The target is a PucR C-terminal helix-turn-helix domain-containing protein from Paracholeplasma.

Target sequence, possibly a single domain: MSYYYLIINGINQVNQEDYQAILSLFSEMMYRPSFKLETENLIIIAEMKEDISFYDVISNTNQEFYLNLSLYESIEFQTIEELLKDLKNKSSILEFNKVYLNEKILIYNRFKPIFDEKTRQEMLKEFYYDQEFLHMIKVFLERNQNSSEASKALYLHRNTLNNRIEKFYKITGYDLRKFEDAALIYIIVKDC

Starting minibinder: SKEEEEFKQSFKRFLKLIFPDATDEDAEESFEEVKKFKDESGGKISVNEIVDLALSKYYVKKQQ

Co-folded model of the target and the binder:
């Protein structure tokens, strides 16, 4: 038997009717949930973590109800005592700066201060505001820096892709064909 | 090989850049995990997989 919890931040700004609808939604999808309402947070403790995409759930909830809620999904615990200890710790340190958070994201964010927004802008130069270009970079890196595979996935001619990678290198100084540069750039674009 | 050694050194420089308190031993251990994963994946591993693996393995080790 395993336990997990959710923290839903921003619930204090939800009207009573929408709040009840949200409670019903989570009650229907989770096994044996219990709810605890705090000032800004709704705490949900449940059993037997299933294959539920709480990223999709909270994103759809925000869209349906025109809200800006954030959700933290915990890891699994063997006992309620372990869960409550983790919950107390997370309640004191969590910053709800994204719609969805989990343990892996928290680990990543602890190392991301090296790459704050000012640093990202300085590294990416004019490309910082070009989401299509940044997506192209991400696909290229995910396709093992293979121009043929990446260009096919992007529906681009290989020469176009290669020219864009060379342009990025000339403007920013980061050569996406070299591991060191590619790894640094990937860290700052992976969540774009 | 020469290419493998160059890759290893590039990986170690990257890891020490993002984790300044990493020792050479930490970097070597992390590289061996990446190499093991690469071998198990048929010799093909992308930059995103290498980075995500390195961050996960090093951070988990430090938490223990």
């Amino acid at each position: 038997m395993s336990y997990y919890y959710l923290i839903i931040n921003g619930i204090n700004q939800v009207n009573q009717e929408d709040y009840q609808a949200i409670l019903s939604l989570f009650s229907e999808m989770m096994y044996r949930p219990s709810f605890k309402l705090e000032t800004e947070n709704l705490i949900i403790i449940a059993e037997m973590k299933e294959d539920i995409s709480f990223y999709d759930v909270i994103s759809n909830t925000n869209q349906e109800f025109y809200l800006n809620l954030s959700l933290y999904e915990s890891i699994e615990f063997q006992t309620i005592e372990e869960l409550l200890k983790d919950l107390k710790n997370k309640s004191s340190i969590l910053e709800f700066n994204k719609v969805y958070l989990n343990e892996k994201i928290l680990i990543y964010n602890r190392f991301k201060p090296i790459f704050d927004e000012k640093t990202r802008q300085e590294m990416l130069k004019e490309f910082y505001y070009d989401q299509e270009f940044l997506h192209m970079i991400k696909v290229f890196l995910e396709r093992n820096q293979n121009s043929s595979e990446a260009s096919k996935a992007l529906y681009l001619h290989r020469n176009t892709l290669n020219n864009r990678i060379e342009k990025f290198y000339k403007i920013t100084g980061y050569d996406l064909r070299k591991f060191e540069d590619a790894a640094l750039i990937y860290i700052i674009v992976k969540d774009c | 090989s020469k290419e493998e050694e160059e890759f290893k050194q590039s990986f170690k420089r990257f890891l020490k850049l993002i984790f300044p308190d990493a020792t050479d031993e930490d970097a070597e251990e992390s590289f061996e995990e990446v190499k093991k994963f690469k071998d198990e994946s048929g010799g093909k591993i992308s930059v995103n997989e290498i980075v995500d693996l390195a961050l996960s393995k090093y951070y988990v080790k430090k938490q223990q």

Every structure and binding outcome here is computed, and none has been measured.

## Variant 1: R13H/L17M/D52Q

In the binder's first helix, Arg13 forms a salt bridge with target Glu180, and Leu17 lies against target Leu184. In its third helix, Asp52 bonds to the target's Tyr186 and Lys190. With R13H/L17M/D52Q on the binder, predicted affinity falls relative to the starting design, which remains the reference. The variant cannot be placed reliably. Removing the charge pairs is a plausible cause, though the substitutions cannot be judged separately.

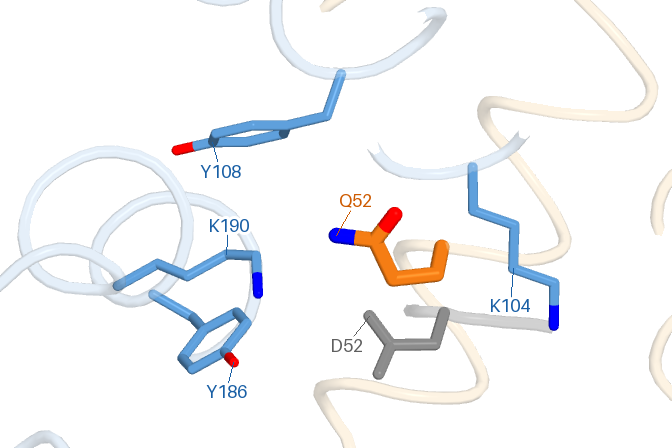
D52Q near target Tyr186 and Lys190, with the old side chain gray, the new one orange and target residues blue. These views use one predicted model apiece and draw its polar contacts as dashes; the discussion ignores those that don't recur across predictions.

## Variant 2: Q63H

Binder Gln63, late in the third helix, has no lasting contact with the target. With Q63H, the modelled complex holds about as well as before. His63 hydrogen-bonds to target Arg110, and binder Asp52 gains a salt bridge to target Lys104, but these polar additions seem to be worth little. The reference stands.

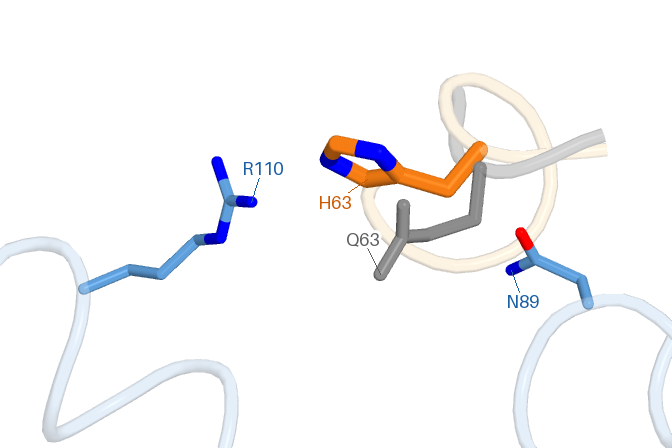
Q63H with target Asn89 and Arg110, the old binder overlaid on the new pose.

## Variant 3: F11W/Y59M

Binder Phe11, in the first helix, rests on target Phe179, while Tyr59, in the third, meets target Ile107 and Arg110. F11W/Y59M is predicted to reduce affinity compared with the reference and is dropped. No dependable pose emerges, so it is unclear whether the larger ring, the flexible methionine or both are responsible.

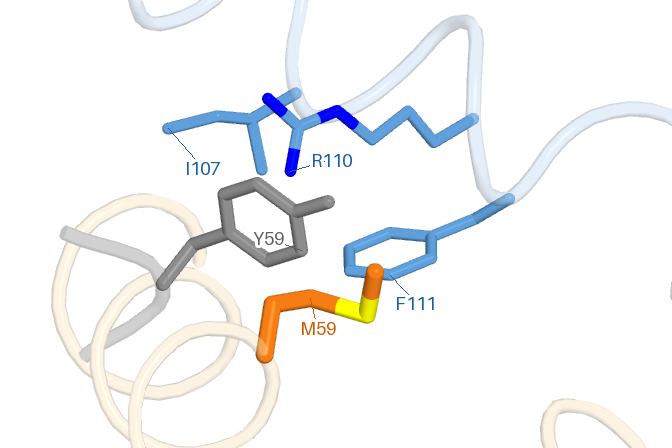
Y59M beside target Ile107, Arg110 and Phe111.

## Variant 4: F11I

This substitution alters only binder Phe11, a partner of target Phe179. In silico, F11I looks like a downgrade and is not kept. The binding pose becomes uncertain. Isoleucine is still hydrophobic, which suggests that the site depends on phenylalanine's size and flat shape.

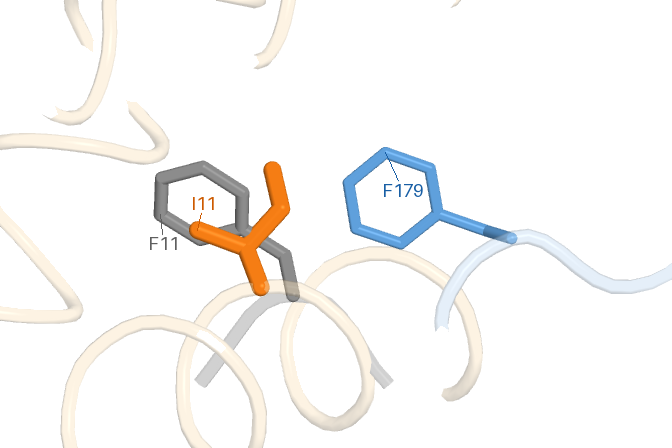
F11I and target Phe179, the variant overlaid on the earlier pose.

## Variant 5: F14Y/F19L/I45F

The binder's first-helix Phe14 sits among target Phe179, Ala183, Leu184 and Ile187. In its loops, Phe19 touches target Phe111 and Ile45 grazes target Asn144. Predicted binding is greatly diminished by F14Y/F19L/I45F, and the reference stays. No credible pose is found. A hydroxyl at position 14 could be costly in such nonpolar surroundings, but either loop change may contribute.

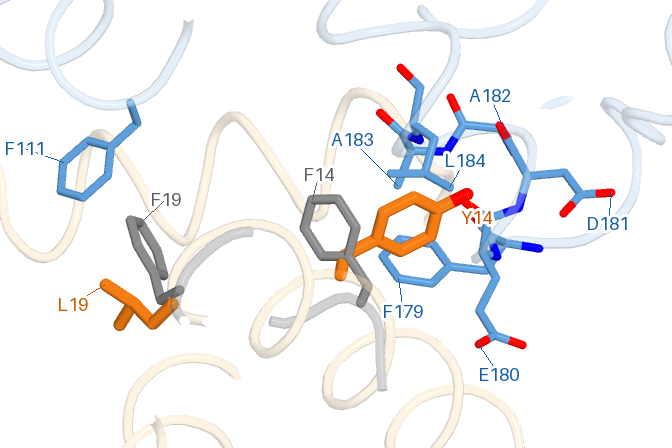
F14Y and F19L near target Phe111, Phe179, Ala183 and Leu184, overlaid on the earlier pose.

## Variant 6: Y59I

Binder Tyr59 lies against target Ile107 and Arg110. With Y59I on the binder, computed affinity roughly matches the reference, which is retained. Ile59 keeps only the Ile107 contact. Binder Val51 also leaves target Ile187, and binder Asp52 loses its hydrogen bond to target Tyr186. An aliphatic side chain apparently suffices at position 59.

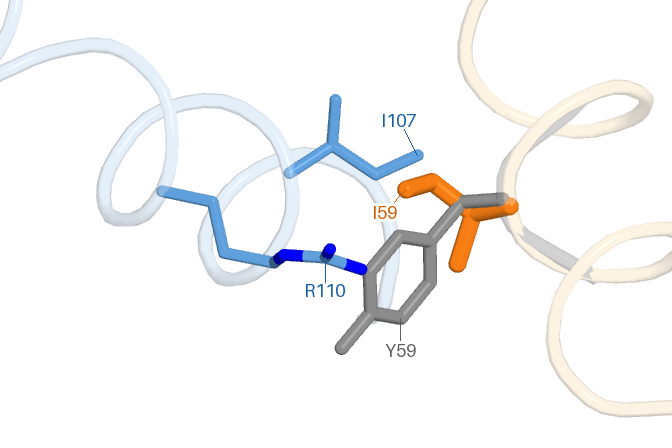
Y59I with target Ile107 and Arg110, the old binder overlaid on the new pose.

## Variant 7: F7I/N48E/D52N

The binder's first-helix Phe7 contacts target Phe179. In the third helix, Asn48 meets target Glu142 and Tyr186, and Asp52 bonds to target Tyr186 and Lys190. Owing to F7I/N48E/D52N, the modelled complex weakens sharply, and the variant is discarded. Its pose is unresolved. Losing a ring, placing an acid beside Glu142 and removing Lys190's charge partner could each hurt.

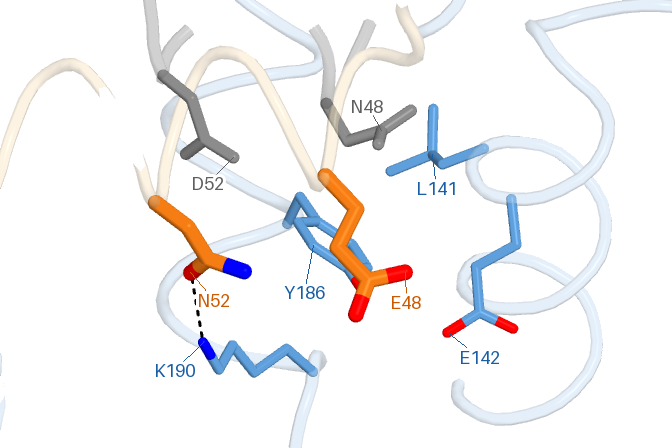
N48E and D52N among target Leu141, Glu142, Tyr186 and Lys190.

## Variant 8: N48P

Binder Asn48 sits in the first turn of the third helix, against target Glu142 and Tyr186. N48P is predicted to enhance affinity and becomes the reference.

Pro48 keeps those contacts and adds target Leu141. Elsewhere on the binder, Val47 reaches target Ala183, Gln63 hydrogen-bonds to target Glu103, and Ser46 leaves Glu142. Proline suits a helix's first turn, where its missing backbone NH costs little, so it may steady the helix while offering a compact nonpolar surface.

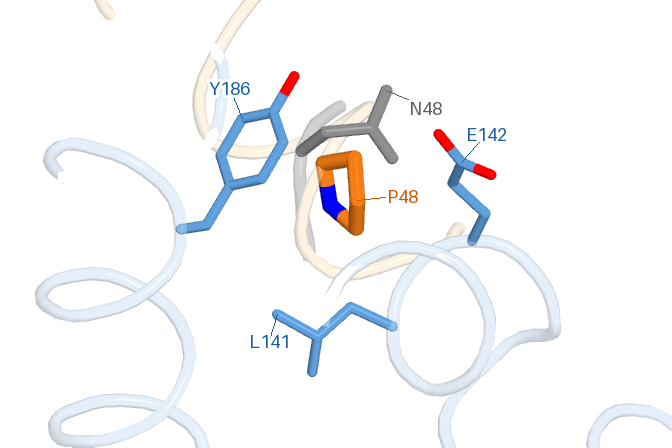
N48P against target Leu141, Glu142 and Tyr186.

## Variant 9: P48I

Binder Pro48 now nestles against target Leu141, Glu142 and Tyr186. Checked in silico, P48I looks like a major downgrade, so proline stays. Ile48 touches the same residues. Other contacts rearrange, with binder Leu55 gaining target Ile107 and binder Asp52 no longer packing against target Tyr186. The contacts do not explain so large a drop, which suggests that proline's shape or backbone constraint matters more than hydrophobicity.

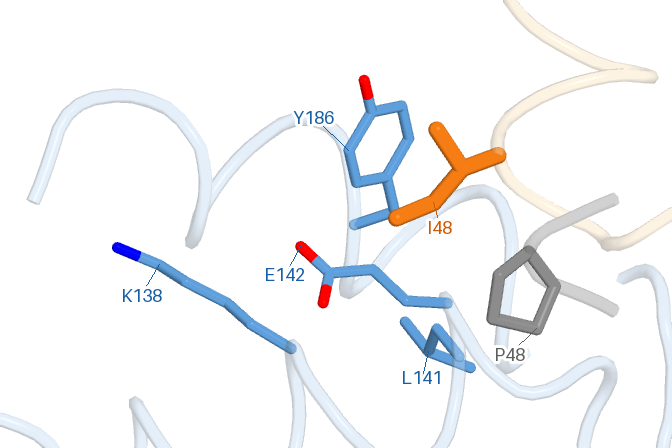
P48I with target Lys138, Leu141, Glu142 and Tyr186.

## Variant 10: D52Y/L55N/Q63K

Along the binder's third helix, Asp52 engages target Tyr186 and Lys190, Leu55 touches target Phe111, and Gln63 bonds to target Glu103. Modelled binding is diminished by D52Y/L55N/Q63K, which is not carried forward. The binder shifts: Tyr52 and Lys63 find no stable partners, and Tyr59 leaves target Ile107. Asn55 still meets Phe111. Both the lost salt bridge and an amide against that ring are possible causes.

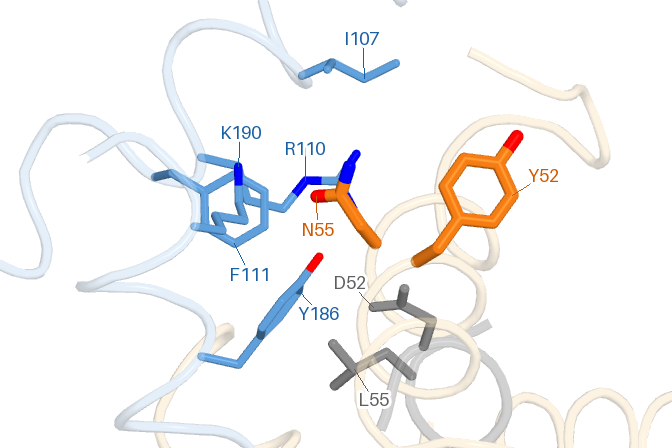
D52Y and L55N near target Phe111, Tyr186 and Lys190.

## Variant 11: S10A

Binder Ser10, in the first helix, lies against target Glu180. With S10A on the binder, predicted affinity is level with the reference, which is unchanged. Ala10 keeps the contact, so the hydroxyl seems dispensable. Farther away, binder Tyr59 gains target Arg110 and binder Gln63 loses its bond to target Glu103.

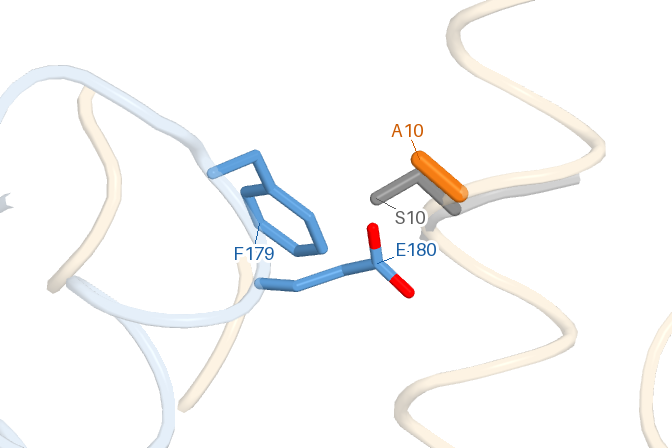
S10A beside target Phe179 and Glu180.

## Variant 12: F11Q/L17F

Binder Phe11 and Leu17 contact target Phe179 and Leu184, respectively. Owing to F11Q/L17F, the computed complex weakens, and the pair is set aside. Both new residues keep their partners, but the pose moves, separating binder Phe14 from Leu184 and binder Gln63 from target Glu103. Glutamine may replace the ring poorly, or the bulkier Phe17 may displace the helix.

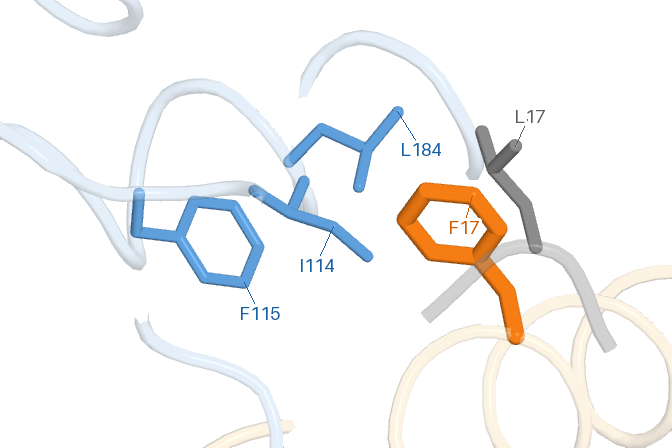
L17F near target Ile114, Phe115 and Leu184.

## Variant 13: Q63A

In the reference, binder Gln63 hydrogen-bonds to target Glu103. Q63A is predicted to preserve affinity and is not adopted. Ala63 makes no persistent contact. As with histidine here, the result suggests that polar bonds from this end of the helix add little.

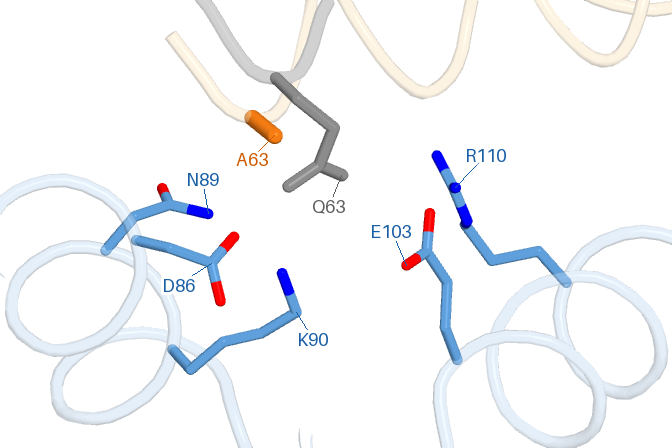
Q63A with target Asn89, Glu103 and Arg110.

## Variant 14: S56L

Binder Ser56, in the third helix, has no regular target partner. In silico, S56L looks like a wash, and the reference stands. Leu56 reaches target Ile107, while binder Asp52 and Tyr59 gain contacts with target Lys104 and Arg110. The bond from binder Gln63 to target Glu103 disappears. Extra packing on this side seems to bring little net benefit.

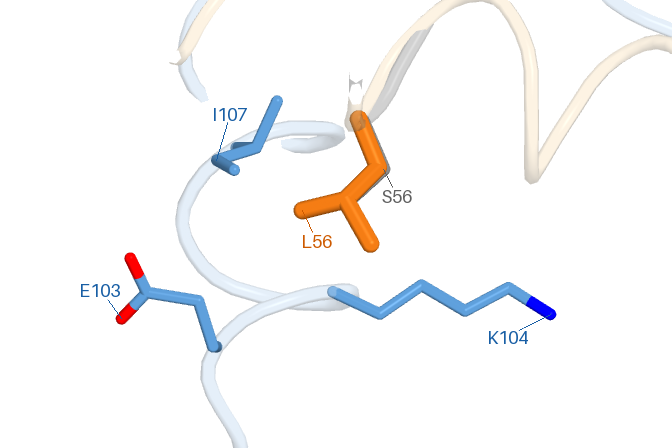
S56L with target Glu103, Lys104 and Ile107, the old binder overlaid on the new pose.

## Variant 15: S10L/Y59P

Binder Ser10 touches target Glu180, and Tyr59 touches target Ile107. Predicted binding is severely diminished by S10L/Y59P, so neither substitution is kept. The model settles on no trustworthy pose. Unlike Pro48, Pro59 falls well inside the helix, where it probably disrupts backbone hydrogen bonding. Leucine might also crowd Glu180.

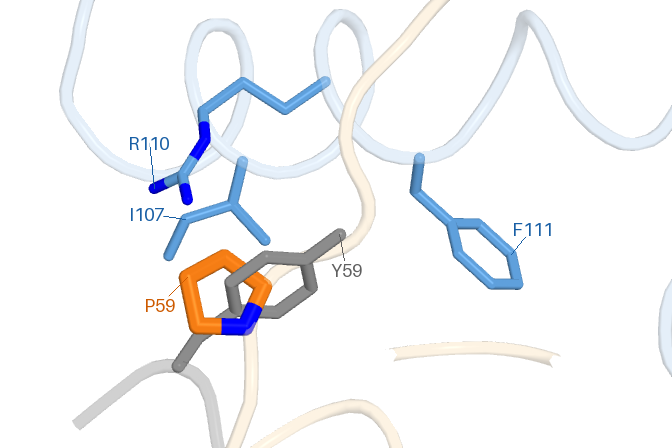
Y59P near target Ile107, Arg110 and Phe111, overlaid on the earlier pose.

## Variant 16: F14W/V60E

Binder Phe14 occupies the patch formed by target Phe179, Ala183, Leu184 and Ile187, while third-helix Val60 has no consistent target contact. With F14W/V60E on the binder, predicted affinity rises, making this the reference.

Trp14 keeps the same partners, Glu60 stays clear of the target, and binder Gln63 loses target Glu103. The larger ring may fill the patch better, and glutamate generally suits a helix better than valine. Neither is tested alone, so the credit cannot be assigned.

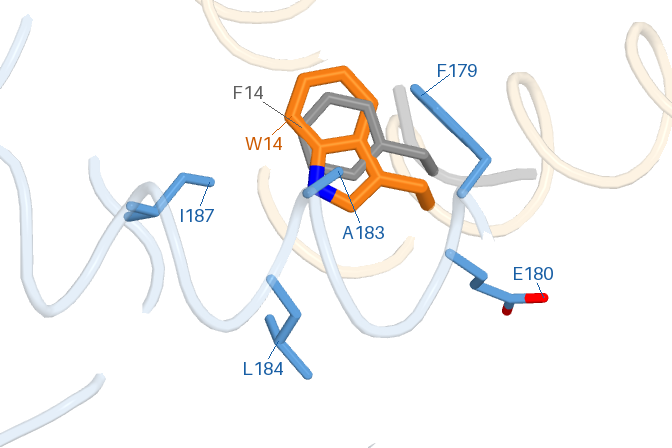
F14W among target Phe179, Ala183, Leu184 and Ile187.

## Variant 17: F19Y/K44A/S46E

These are all binder loop positions. Phe19 brushes target Phe111, Lys44 skims target Asn144, and Ser46 rests against Asn144. Owing to F19Y/K44A/S46E, the modelled complex weakens greatly, and the reference is retained. No reliable pose remains. Ser46 may cap the third helix, and glutamate there could be repelled by target Glu142, but the other substitutions may share the blame.

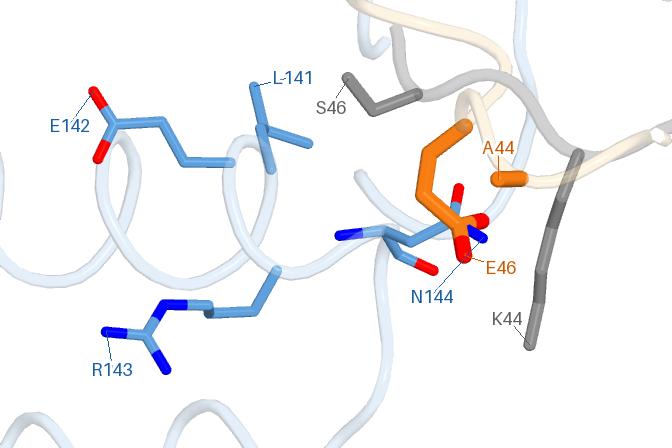
S46E and K44A near target Glu142, Arg143 and Asn144, overlaid on the earlier pose.

## Variant 18: L17V/L53F/S56L

Binder Leu17 contacts target Leu184, whereas Leu53 and Ser56 in the third helix have no lasting target partners. L17V/L53F/S56L is predicted to enhance affinity and is carried forward.

Val17 only grazes Leu184, and neither Phe53 nor Leu56 holds a target contact, so the contacts do not explain the gain. A smaller residue beside binder Trp14, or better packing within the binder, might help. S56L alone was neutral on an earlier reference.

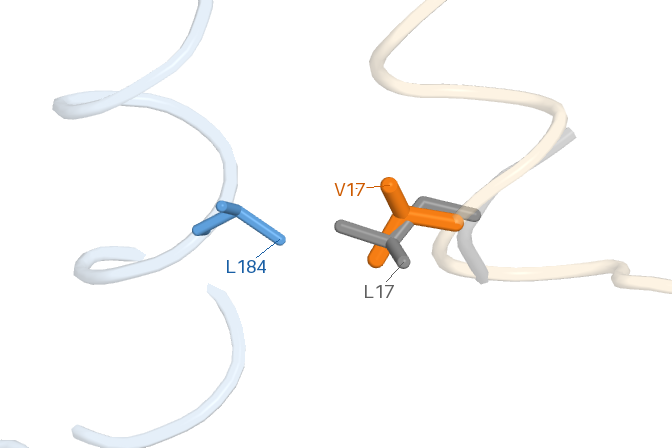
L17V beside target Leu184.

## What the predictions favor

Variant 18 is the best design, with far better predicted binding than the start and a confidently modelled interface. It carries F14W/L17V/N48P/L53F/S56L/V60E.

Final binder: SKEEEEFKQSFKRWLKVIFPDATDEDAEESFEEVKKFKDESGGKISVPEIVDFALLKYYEKKQQ

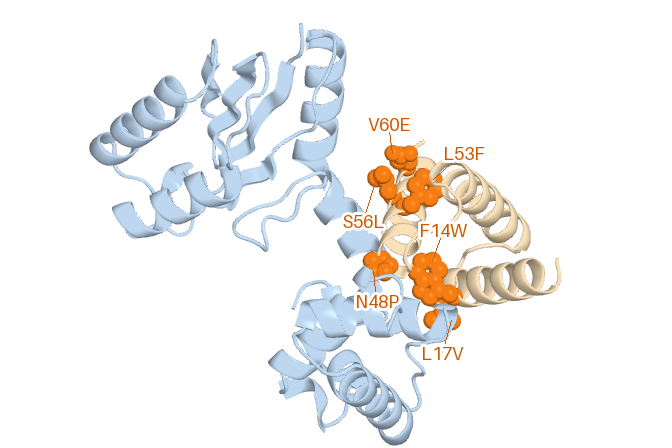
The final complex, with the target pale blue, the binder pale orange and side chains that differ from the start as orange spheres.

The predictions favor a binder that covers the target's nonpolar surface at Phe179, Ala183, Leu184 and Ile187. In the final design, binder Phe7, Phe11, Val47 and Ile50 gather around Phe179, and Trp14 spans the whole patch. Phenylalanine is preferred at position 11, and the best designs carry tryptophan at 14. Binder Ile18 extends the packing to target Phe115, and Phe19 to target Phe111.

Against target Leu141, Glu142 and Tyr186, proline at binder position 48 is the clearest single gain, with Val51 also lying on Tyr186. The salt bridges from binder Arg13 to target Glu180 and from binder Asp52 to target Lys190 seem worth keeping, although neither residue is changed alone. Binder position 59 accepts tyrosine or isoleucine against target Ile107, position 10 accepts serine or alanine, and position 63 is tolerant.

The predictions argue against isoleucine at binder positions 11 and 48. On weaker evidence from combined substitutions, they also discourage tyrosine at 14, acids near target Glu142, loss of the charge at 52 and proline deep within the third helix.